# Editing a nanobody against a DUF3144 domain-containing protein

The target is a DUF3144 domain-containing protein: MMNFNEYNQPAKTLVMHYAKQLNSEIARSIVSGNSYLDSKEEAESLAYFFWEMTDQAVDDEKDCKMIEGISDIQSWLEKALHIFRGYFKKQGYQQEWSEGYDKYHSE

The starting nanobody, numbered sequentially rather than by an antibody scheme: QLQLVESGGGLVQAGGSLRLSCTASGSVHRMGWFRQGPGKEREFVAYIRLRGDIKYYADSVKGRFTISRDNAKNTLYLQMNSLKSEDTAVYYCAALLQTEDSFRYVWGKGTRVTVSS

Modelled complex:
């Protein structure tokens, strides 16, 4: 099973920071390696968290807020995008990844 | 590919105003303005995100600059008032291009603003 800990520590650090800030239990559980996606609903929730995290991180950078240990938000978000998209595909939820992108950006 | 075309730069006296425009060739969720002054690094000026209608400004321009967007025209504006010599720079329009499989900035070529004292 794919584990976020094995692929990119800086991206993991960014994701955990926002999982706590946005109070996303599914994101904390998945990224920590404590569970994996096992339903469409969980996949939709995780995809929504990712896009919400992306907006918040870019907003924080533009608001000149310091994010400890992260000095290049764009680079870290690009790495996180790669990891999340790969995770959704490998777990069999690629459709929910694409639908989550569309739903979030249509609202 | 997404293209950004800036306009509206020019020479203006201190205390004056200019309005910059940036037209995007497609719909973009996040856009902003950056600038690079003589001998300086490129710096953030103002940013707008369509979701939630969120706007941010660098401290150096708060109260003087206003960012806005016409979504029907895919056009971003920067109204610059009470200009100072420190505002002299090349102003770049930027869009954060995000798809389900990419995440990167796209930049315009810039428009020059010169503020004379």
């Amino acid at each position: 099973m794919m584990n976020f800990n094995e692929y990119n520590q800086p991206a993991k650090t960014l994701v955990m920071h926002y999982a706590k800030q946005l109070n996303s239990e599914i994101a904390r559980s998945i990224v920590s390696g404590n569970s994996y996606l096992d339903s469409k609903e969980e996949a939709e929730s995780l995809a929504y968290f990712f896009w919400e995290m992306t907006d918040q991180a870019v907003d924080d950078e533009k608001d000149c807020k310091m994010i400890e240990g992260i000095s290049d938000i764009q680079s870290w978000l690009e790495k996180a995008l790669h990891i999340f998209r790969g995770y959704f595909k490998k777990q069999g939820y690629q459709q929910e990844w694409s639908e989550g992108y569309d739903k979030y950006h249509s609202e | 590919q997404l293209q950004l075309v800036e306009s509206g730069g020019g020479l203006v006296q201190a205390g004056g105003s200019l309005r910059l425009s940036c037209t995007a060739s497609g719909s973009v969720h996040r856009m902003g303005w950056f600038r690079q002054g003589p001998g300086k690094e490129r710096e953030f000026v103002a940013y707008i995100r369509l979701r939630g209608d969120i706007k941010y400004y660098a401290d150096s321009v708060k109260g003087r600059f206003t960012i806005s967007r016409d979504n029907a025209k895919n056009t971003l504006y920067l109204q610059m008032n009470s200009l100072k010599s420190e505002d002299t720079a090349v102003y770049y329009c930027a869009a954060l291009l995000q798809t389900e499989d990419s995440f990167r900035y796209v930049w315009g070529k810039g428009t020059r603003v010169t503020v004379s004292s």

Every structure and binding outcome here comes from prediction, not measurement.

The first trial makes the edit R49Y in the binder's CDR2 loop, and binding is expected to decrease relative to the starting design. Arg49 lies against the target's Asp55 and forms salt bridges with both Asp55 and Asp59. With tyrosine there, the binder has no reliable predicted placement. A neutral ring cannot balance those neighboring acids, which is the likely problem. The starting design remains the template, the best design so far and the one that receives the next edits.

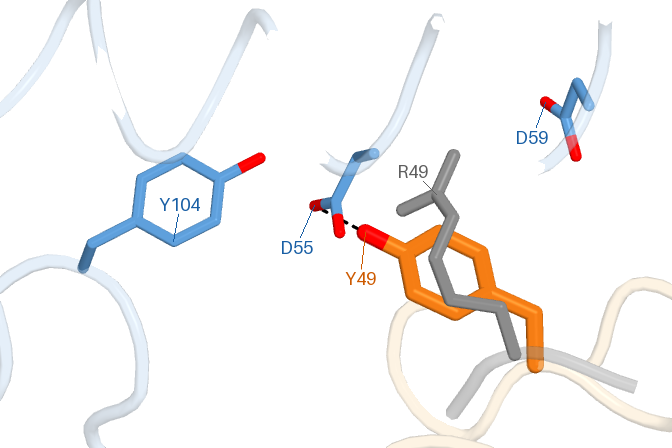
R49Y near target Asp55, Asp59 and Tyr104, with the old side chain gray, the new one orange and target residues blue. These views use one predicted model apiece and draw its polar contacts as dashes; a bond that most other predictions lack is treated as absent in the text.

L96R with Q98R, both in CDR3: no real change in predicted binding. Arg96 trades leucine's contact with target Val58 for a salt bridge to Asp55. Arg98 gives up glutamine's contact with target Trp51, keeps the backbone hydrogen bond to Tyr101 and reaches the backbone of His105. The polar gains may simply offset the lost packing. Neither edit is kept.

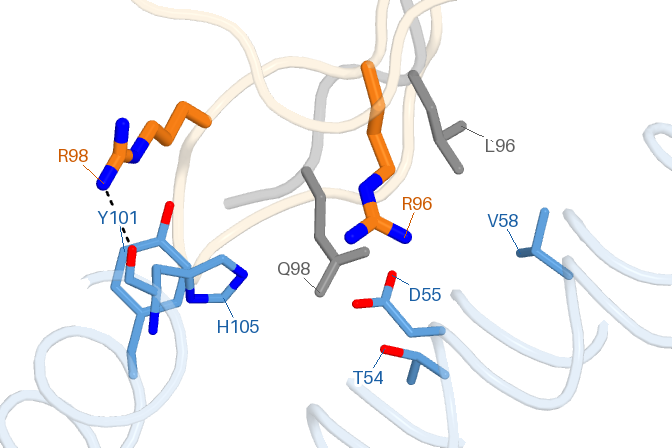
L96R and Q98R near target Asp55, Val58, Tyr101 and His105, with the old binder laid onto the new pose.

My guess from the prediction is that R30V with Y47N weakens binding. In the template, Arg30 of CDR1 pairs with target Asp55, while the binder's Tyr47, just before CDR2, rests against target Val58 and Lys62 and hydrogen bonds to Asp59. The variant cannot be placed with confidence. Valine has no charge and asparagine lacks the ring's broad surface, so either could be responsible. The template stays.

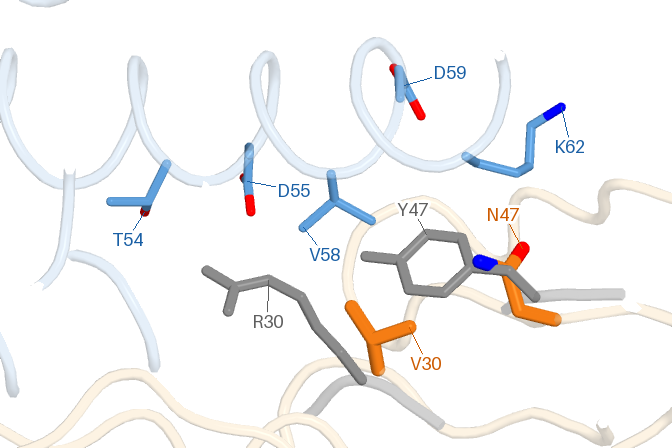
R30V and Y47N near target Asp55, Val58, Asp59 and Lys62.

Once R30D and F103A are made, binding is expected to fall below the template's, and no dependable pose emerges. Aspartate puts a negative charge where arginine paired with target Asp55. Alanine removes the CDR3 ring that lay against target Thr54, Gln74, Leu77 and Glu78. Repulsion and an unfilled space are both plausible costs, and this trial cannot separate them. Both edits are dropped.

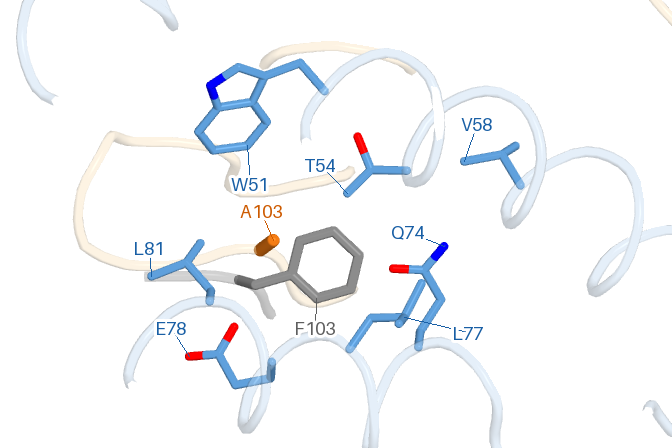
F103A near target Thr54, Gln74, Leu77 and Glu78.

R51K with D101E: a better binder, by prediction. In CDR2, Lys51 keeps arginine's contact with target Tyr104, its hydrogen bond to that residue's backbone and its salt bridge to Glu107, but loses the hydrogen bonds to the Tyr48 and Tyr104 side chains. In CDR3, Glu101 leans on target Arg85 as aspartate did. These local contacts do not explain the gain. It may arise elsewhere, since the binder's Arg30 adds a salt bridge to target Asp59 and a hydrogen bond to the backbone of Asp55. Both edits enter the template.

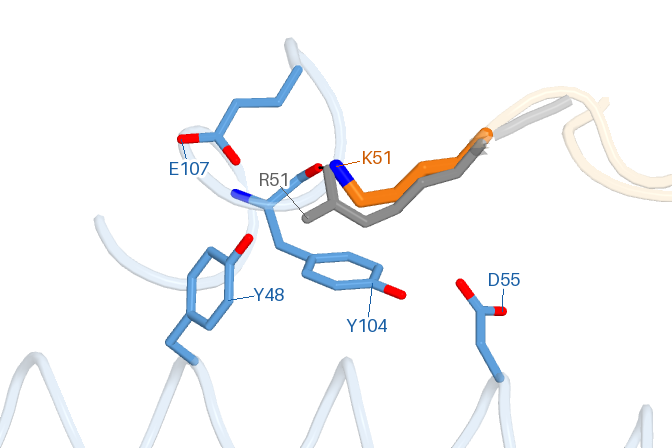
R51K near target Tyr48, Asp55, Tyr104 and Glu107.

My reading of the prediction is that E100P with F103I, both in CDR3, greatly strengthens binding. Pro100 stays against target Tyr101, lets go of Ser98 and makes a backbone hydrogen bond to Trp97. Ile103 keeps the contacts that phenylalanine has in this template with target Phe50, Trp51, Leu77 and Leu81, leaves Thr54 and adds a backbone hydrogen bond to Gln74. Proline may steady the loop, and the smaller isoleucine may let it sit more closely on this hydrophobic patch. The credit belongs to the pair, which is carried forward.

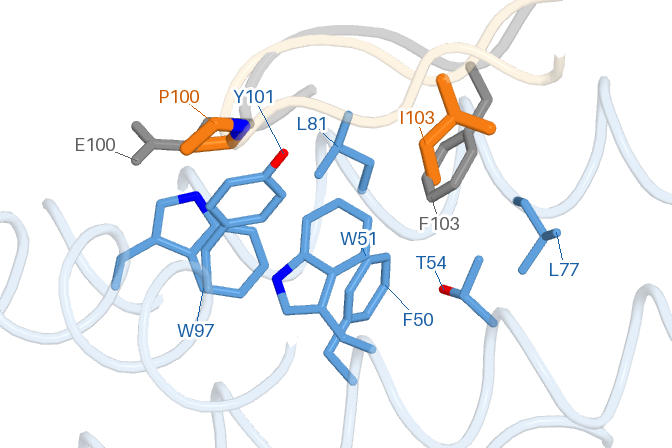
E100P and F103I near target Phe50, Trp51, Leu77, Leu81, Trp97 and Tyr101.

With K51Y and I103F in place, binding is expected to drop sharply. Lys51 lies against target Tyr104 and hydrogen bonds to the backbones of Tyr104 and Glu107, whereas tyrosine finds no lasting contact. The restored Phe103 shifts from target Phe50, Trp51 and Leu81 toward Thr54 and Glu78 and loses the backbone bond to Gln74. The binder's Arg49 also parts from target Asp55. Both loops appear to suffer, and the template is unchanged.

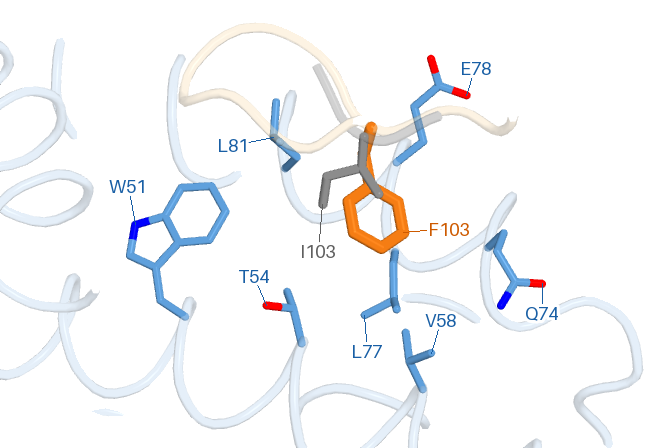
I103F near target Trp51, Thr54, Gln74, Leu77, Glu78 and Leu81.

K51H with P100E: a worse binder in the prediction. Histidine, shorter than lysine and mostly neutral, only grazes target Tyr104 and Glu107. The binder's Glu100 makes hydrogen bonds with target Arg85, Trp97 and Ser98, but brings its negative charge close to Asp102. That repulsion, a looser loop or the weaker hold at position 51 could outweigh the added bonds. Neither edit is kept.

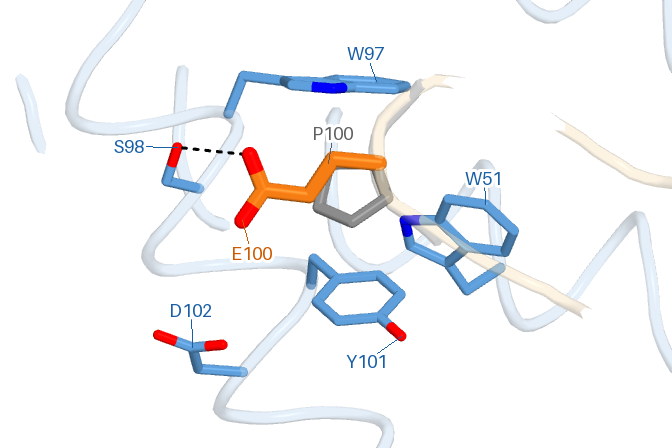
P100E near target Trp97, Ser98, Tyr101 and Asp102.

Going by the prediction, I expect T99D with I103F to weaken binding greatly. Binder position 99 is at the fringe of the interface, brushing target Trp51 and Tyr101 with either side chain. Phe103 again lacks isoleucine's contacts with target Phe50 and Leu81 and its backbone bond to Gln74. A new salt bridge from binder Glu101 to target Arg85 does not rescue the design. Phenylalanine is now common to two large losses, which suggests isoleucine fits better, although neither trial isolates it. The template stands.

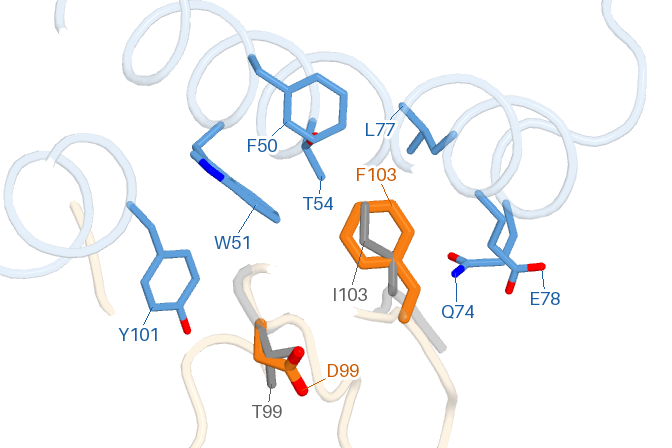
T99D and I103F near target Phe50, Trp51, Leu77, Glu78 and Tyr101.

When Q98R is made alone, binding is expected to decrease. The binder's Gln98 touches target Trp51, hydrogen bonds to His105 and bonds through its backbone to Tyr101. Arginine keeps all of this and adds, among other contacts, a hydrogen bond to target Thr54 and a salt bridge to Asp55. However, binder His29 loses its hold on Asp55, and binder Tyr56 loses its hydrogen bond to target Asp59. Another arginine may crowd an acidic patch that already has partners. The edit is dropped.

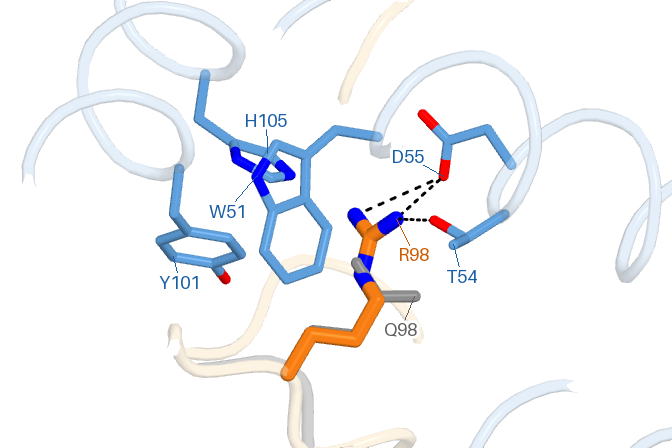
Q98R near target Trp51, Thr54, Asp55, Tyr101 and His105.

S102P: a much worse binder, as modelled. Ser102 in CDR3 makes only glancing contact with target Leu81, yet the proline variant has no trustworthy pose. Lost contacts hardly account for that. Proline restricts the backbone and removes its amide hydrogen, so it may distort the loop beside the binder's Ile103. The template keeps serine.

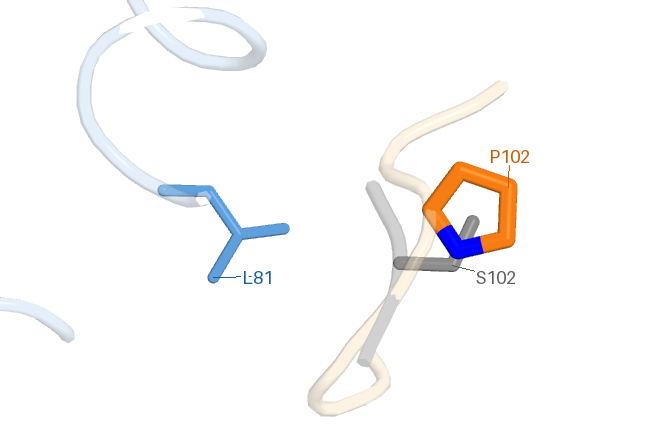
S102P near target Leu81.

My guess from the modelling is that R49N with P100K weakens binding severely. The short, neutral Asn49 loses the salt bridges to target Asp55 and Asp59 and scarcely reaches the latter, and the binder's nearby Lys51 comes away from target Tyr104. Lys100 gains a salt bridge to target Asp102 but lacks proline's backbone bond to Trp97. The new charge pair seems a poor exchange for these losses, and both edits are discarded.

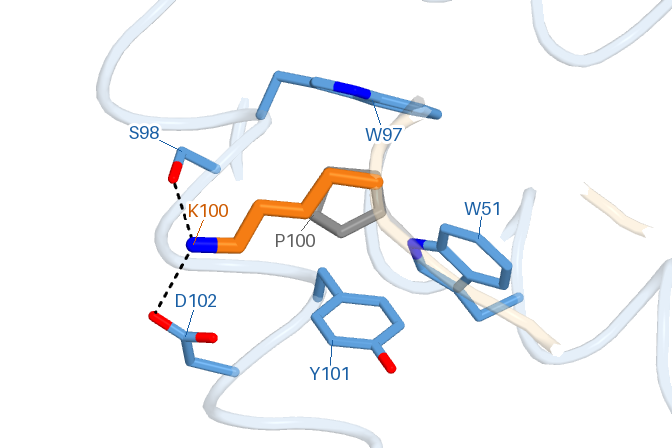
P100K near target Trp97, Ser98, Tyr101 and Asp102.

Once Q98I is made, binding is expected to rise far above the template's. Ile98 keeps the backbone hydrogen bond to target Tyr101 and fits against Thr54 as well as Trp51. Glutamine's hydrogen bond to target His105 disappears, and the binder's Arg30 bonds to that histidine instead, while binder His29 withdraws from target Asp55 and His105. As a lone edit, this one earns the credit. Given that arginine makes more polar contacts here and fares worse, the site seems to favor a compact nonpolar side chain. Q98I joins the template.

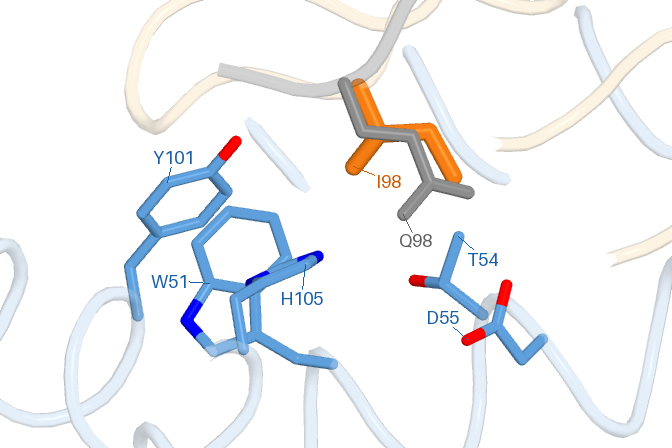
Q98I near target Trp51, Thr54, Tyr101 and His105.

T99L with S102W: predicted binding stays about level. Despite their added bulk, both CDR3 residues remain peripheral, Leu99 skimming target Trp51, Leu81 and Tyr101, and Trp102 skimming target Glu78 and Leu81. The binder's Ile103 loses touch with target Phe50. Extra hydrophobic surface presumably earns little unless it is buried against something. The template stays as it is.

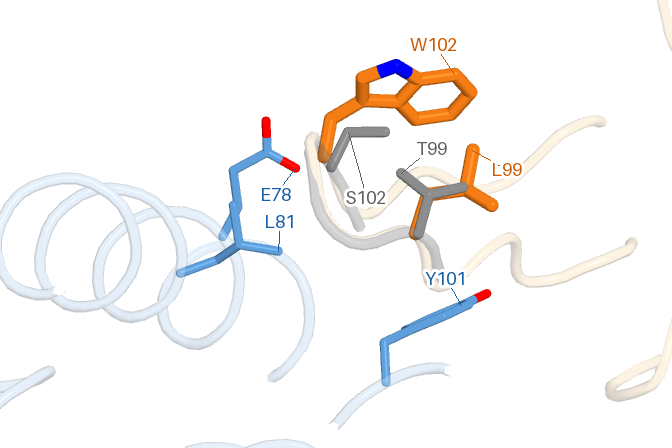
T99L and S102W near target Glu78, Leu81 and Tyr101.

I expect from the prediction that R49G with I98R weakens binding a great deal. Glycine removes the side chain that bridges target Asp55 and Asp59, and arginine puts a long, charged group where isoleucine fits against target Trp51 and Thr54. The resulting pose is too uncertain to read. Both edits resemble earlier setbacks, so both may contribute, and neither is kept.

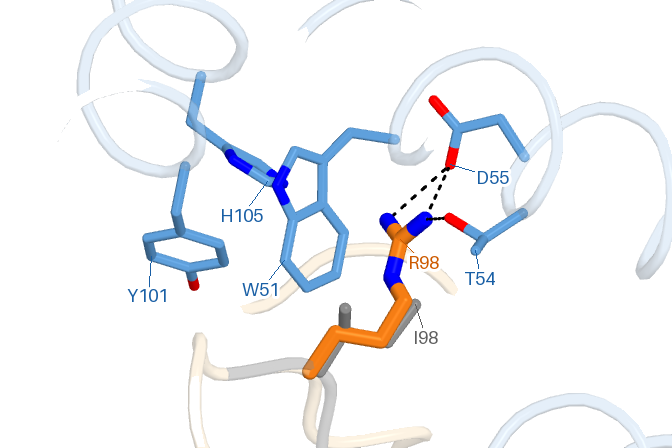
I98R near target Trp51, Thr54, Asp55 and Tyr101.

With Y47P and Y105F, binding is expected to fall steeply. The binder's Tyr47 covers target Val58 and Lys62, and its Tyr105, at the end of CDR3, hydrogen bonds to that same lysine and touches target Gln74. The variant finds no convincing placement. Phenylalanine removes only a hydroxyl, while proline removes an aromatic ring and could disrupt a beta strand, making it the likelier but unproven cause. The template is retained.

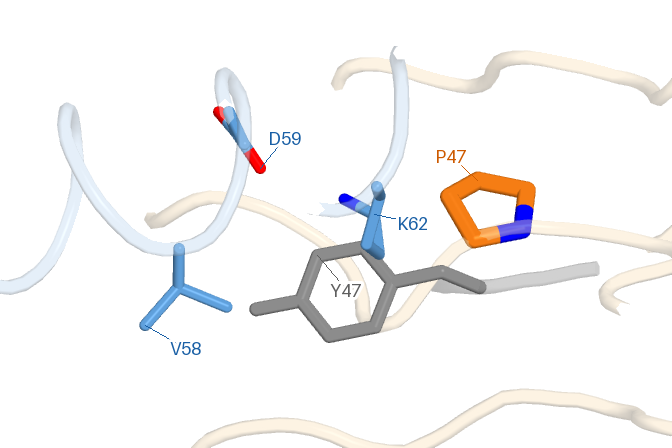
Y47P near target Val58, Asp59 and Lys62.

R30N with R49Y: a far worse binder in the prediction. These edits remove both arginines that pair with target Asp55, along with the salt bridge to Asp59. The binder shifts, leaving its Tyr49 against target Val58 and its Asn30 just within reach of that valine. Binder Phe44 loses target Lys62, and binder Lys51 loses its bond to the target's Tyr104 backbone. The salt bridges thus appear to help position the wider interface. Both edits are dropped.

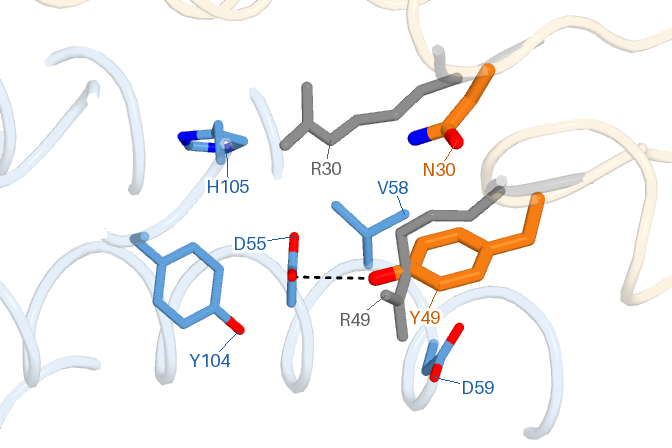
R30N and R49Y near target Asp55, Val58, Asp59 and His105.

My guess, again from prediction, is that R49Y with K51L greatly weakens binding. CDR2 loses the charge that pairs with target Asp55 and Asp59, and leucine cannot supply lysine's hydrogen bond to the backbone of target Tyr104. No credible pose results, as with R49Y alone, so leucine's share of the loss is unclear. The template does not change.

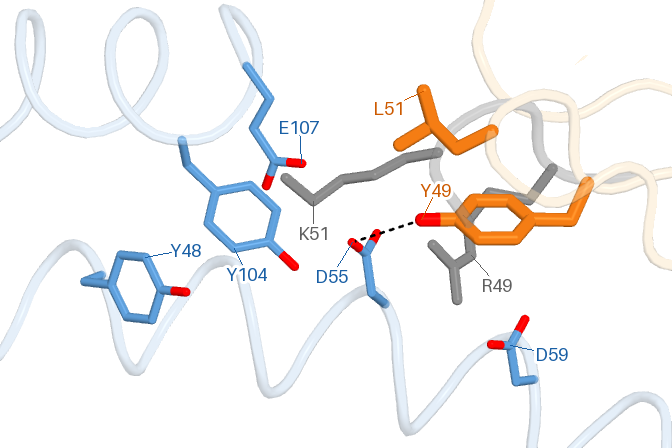
R49Y and K51L near target Asp55, Asp59, Tyr104 and Glu107.

The best design overall carries R51K, Q98I, E100P, D101E and F103I. It is predicted to bind far better than the start, with a confidently modelled interface.

Its sequence is: QLQLVESGGGLVQAGGSLRLSCTASGSVHRMGWFRQGPGKEREFVAYIRLKGDIKYYADSVKGRFTISRDNAKNTLYLQMNSLKSEDTAVYYCAALLITPESIRYVWGKGTRVTVSS

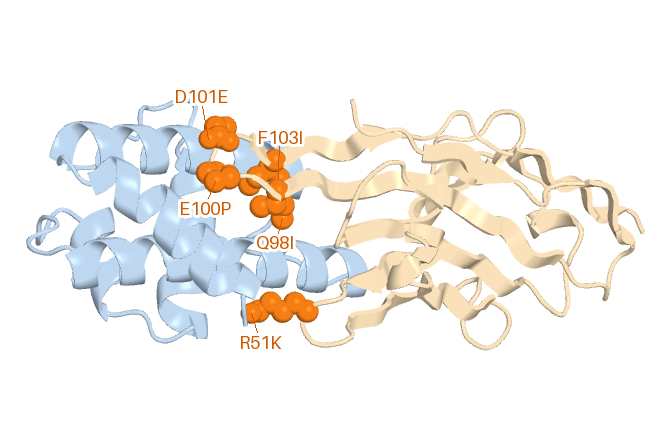
The final complex, with the target pale blue, the binder pale orange and side chains that differ from the start as orange spheres.

Against this largely helical site, the predictions favor positive charge facing the target's Asp55 and Asp59. The binder's Arg49 and Arg30 supply it, and every variant that replaces either fares worse, although only Arg49 is tested alone. Nearby, binder position 51 seems to suit a long, basic side chain that can reach the backbone of target Tyr104.

In CDR3, the predictions favor compact hydrophobic residues. The clearest case is Ile98 against target Trp51 and Thr54. Paired edits also support Ile103 against target Phe50, Leu77 and Leu81, and Pro100 against target Tyr101. Each of these binder residues hydrogen bonds to the target through its backbone, so none needs a polar side chain to do so. Around them, the binder's Phe44, Tyr47, Tyr56, Leu96 and Tyr105 cover the target's Val58 and Lys62 region, while binder Glu101 rests on target Arg85 and binder Arg104 pairs with target Glu78.

The predictions argue against removing the arginines at binder positions 30 and 49, adding one at 98, or placing proline at 102. With less certainty, they also disfavor proline at 47 and phenylalanine at 103, and extra bulk at 99 and 102 brings no predicted gain. They favor a binder that keeps the target's acidic pair satisfied and fits its hydrophobic patch closely, and they do not reliably reward further salt bridges.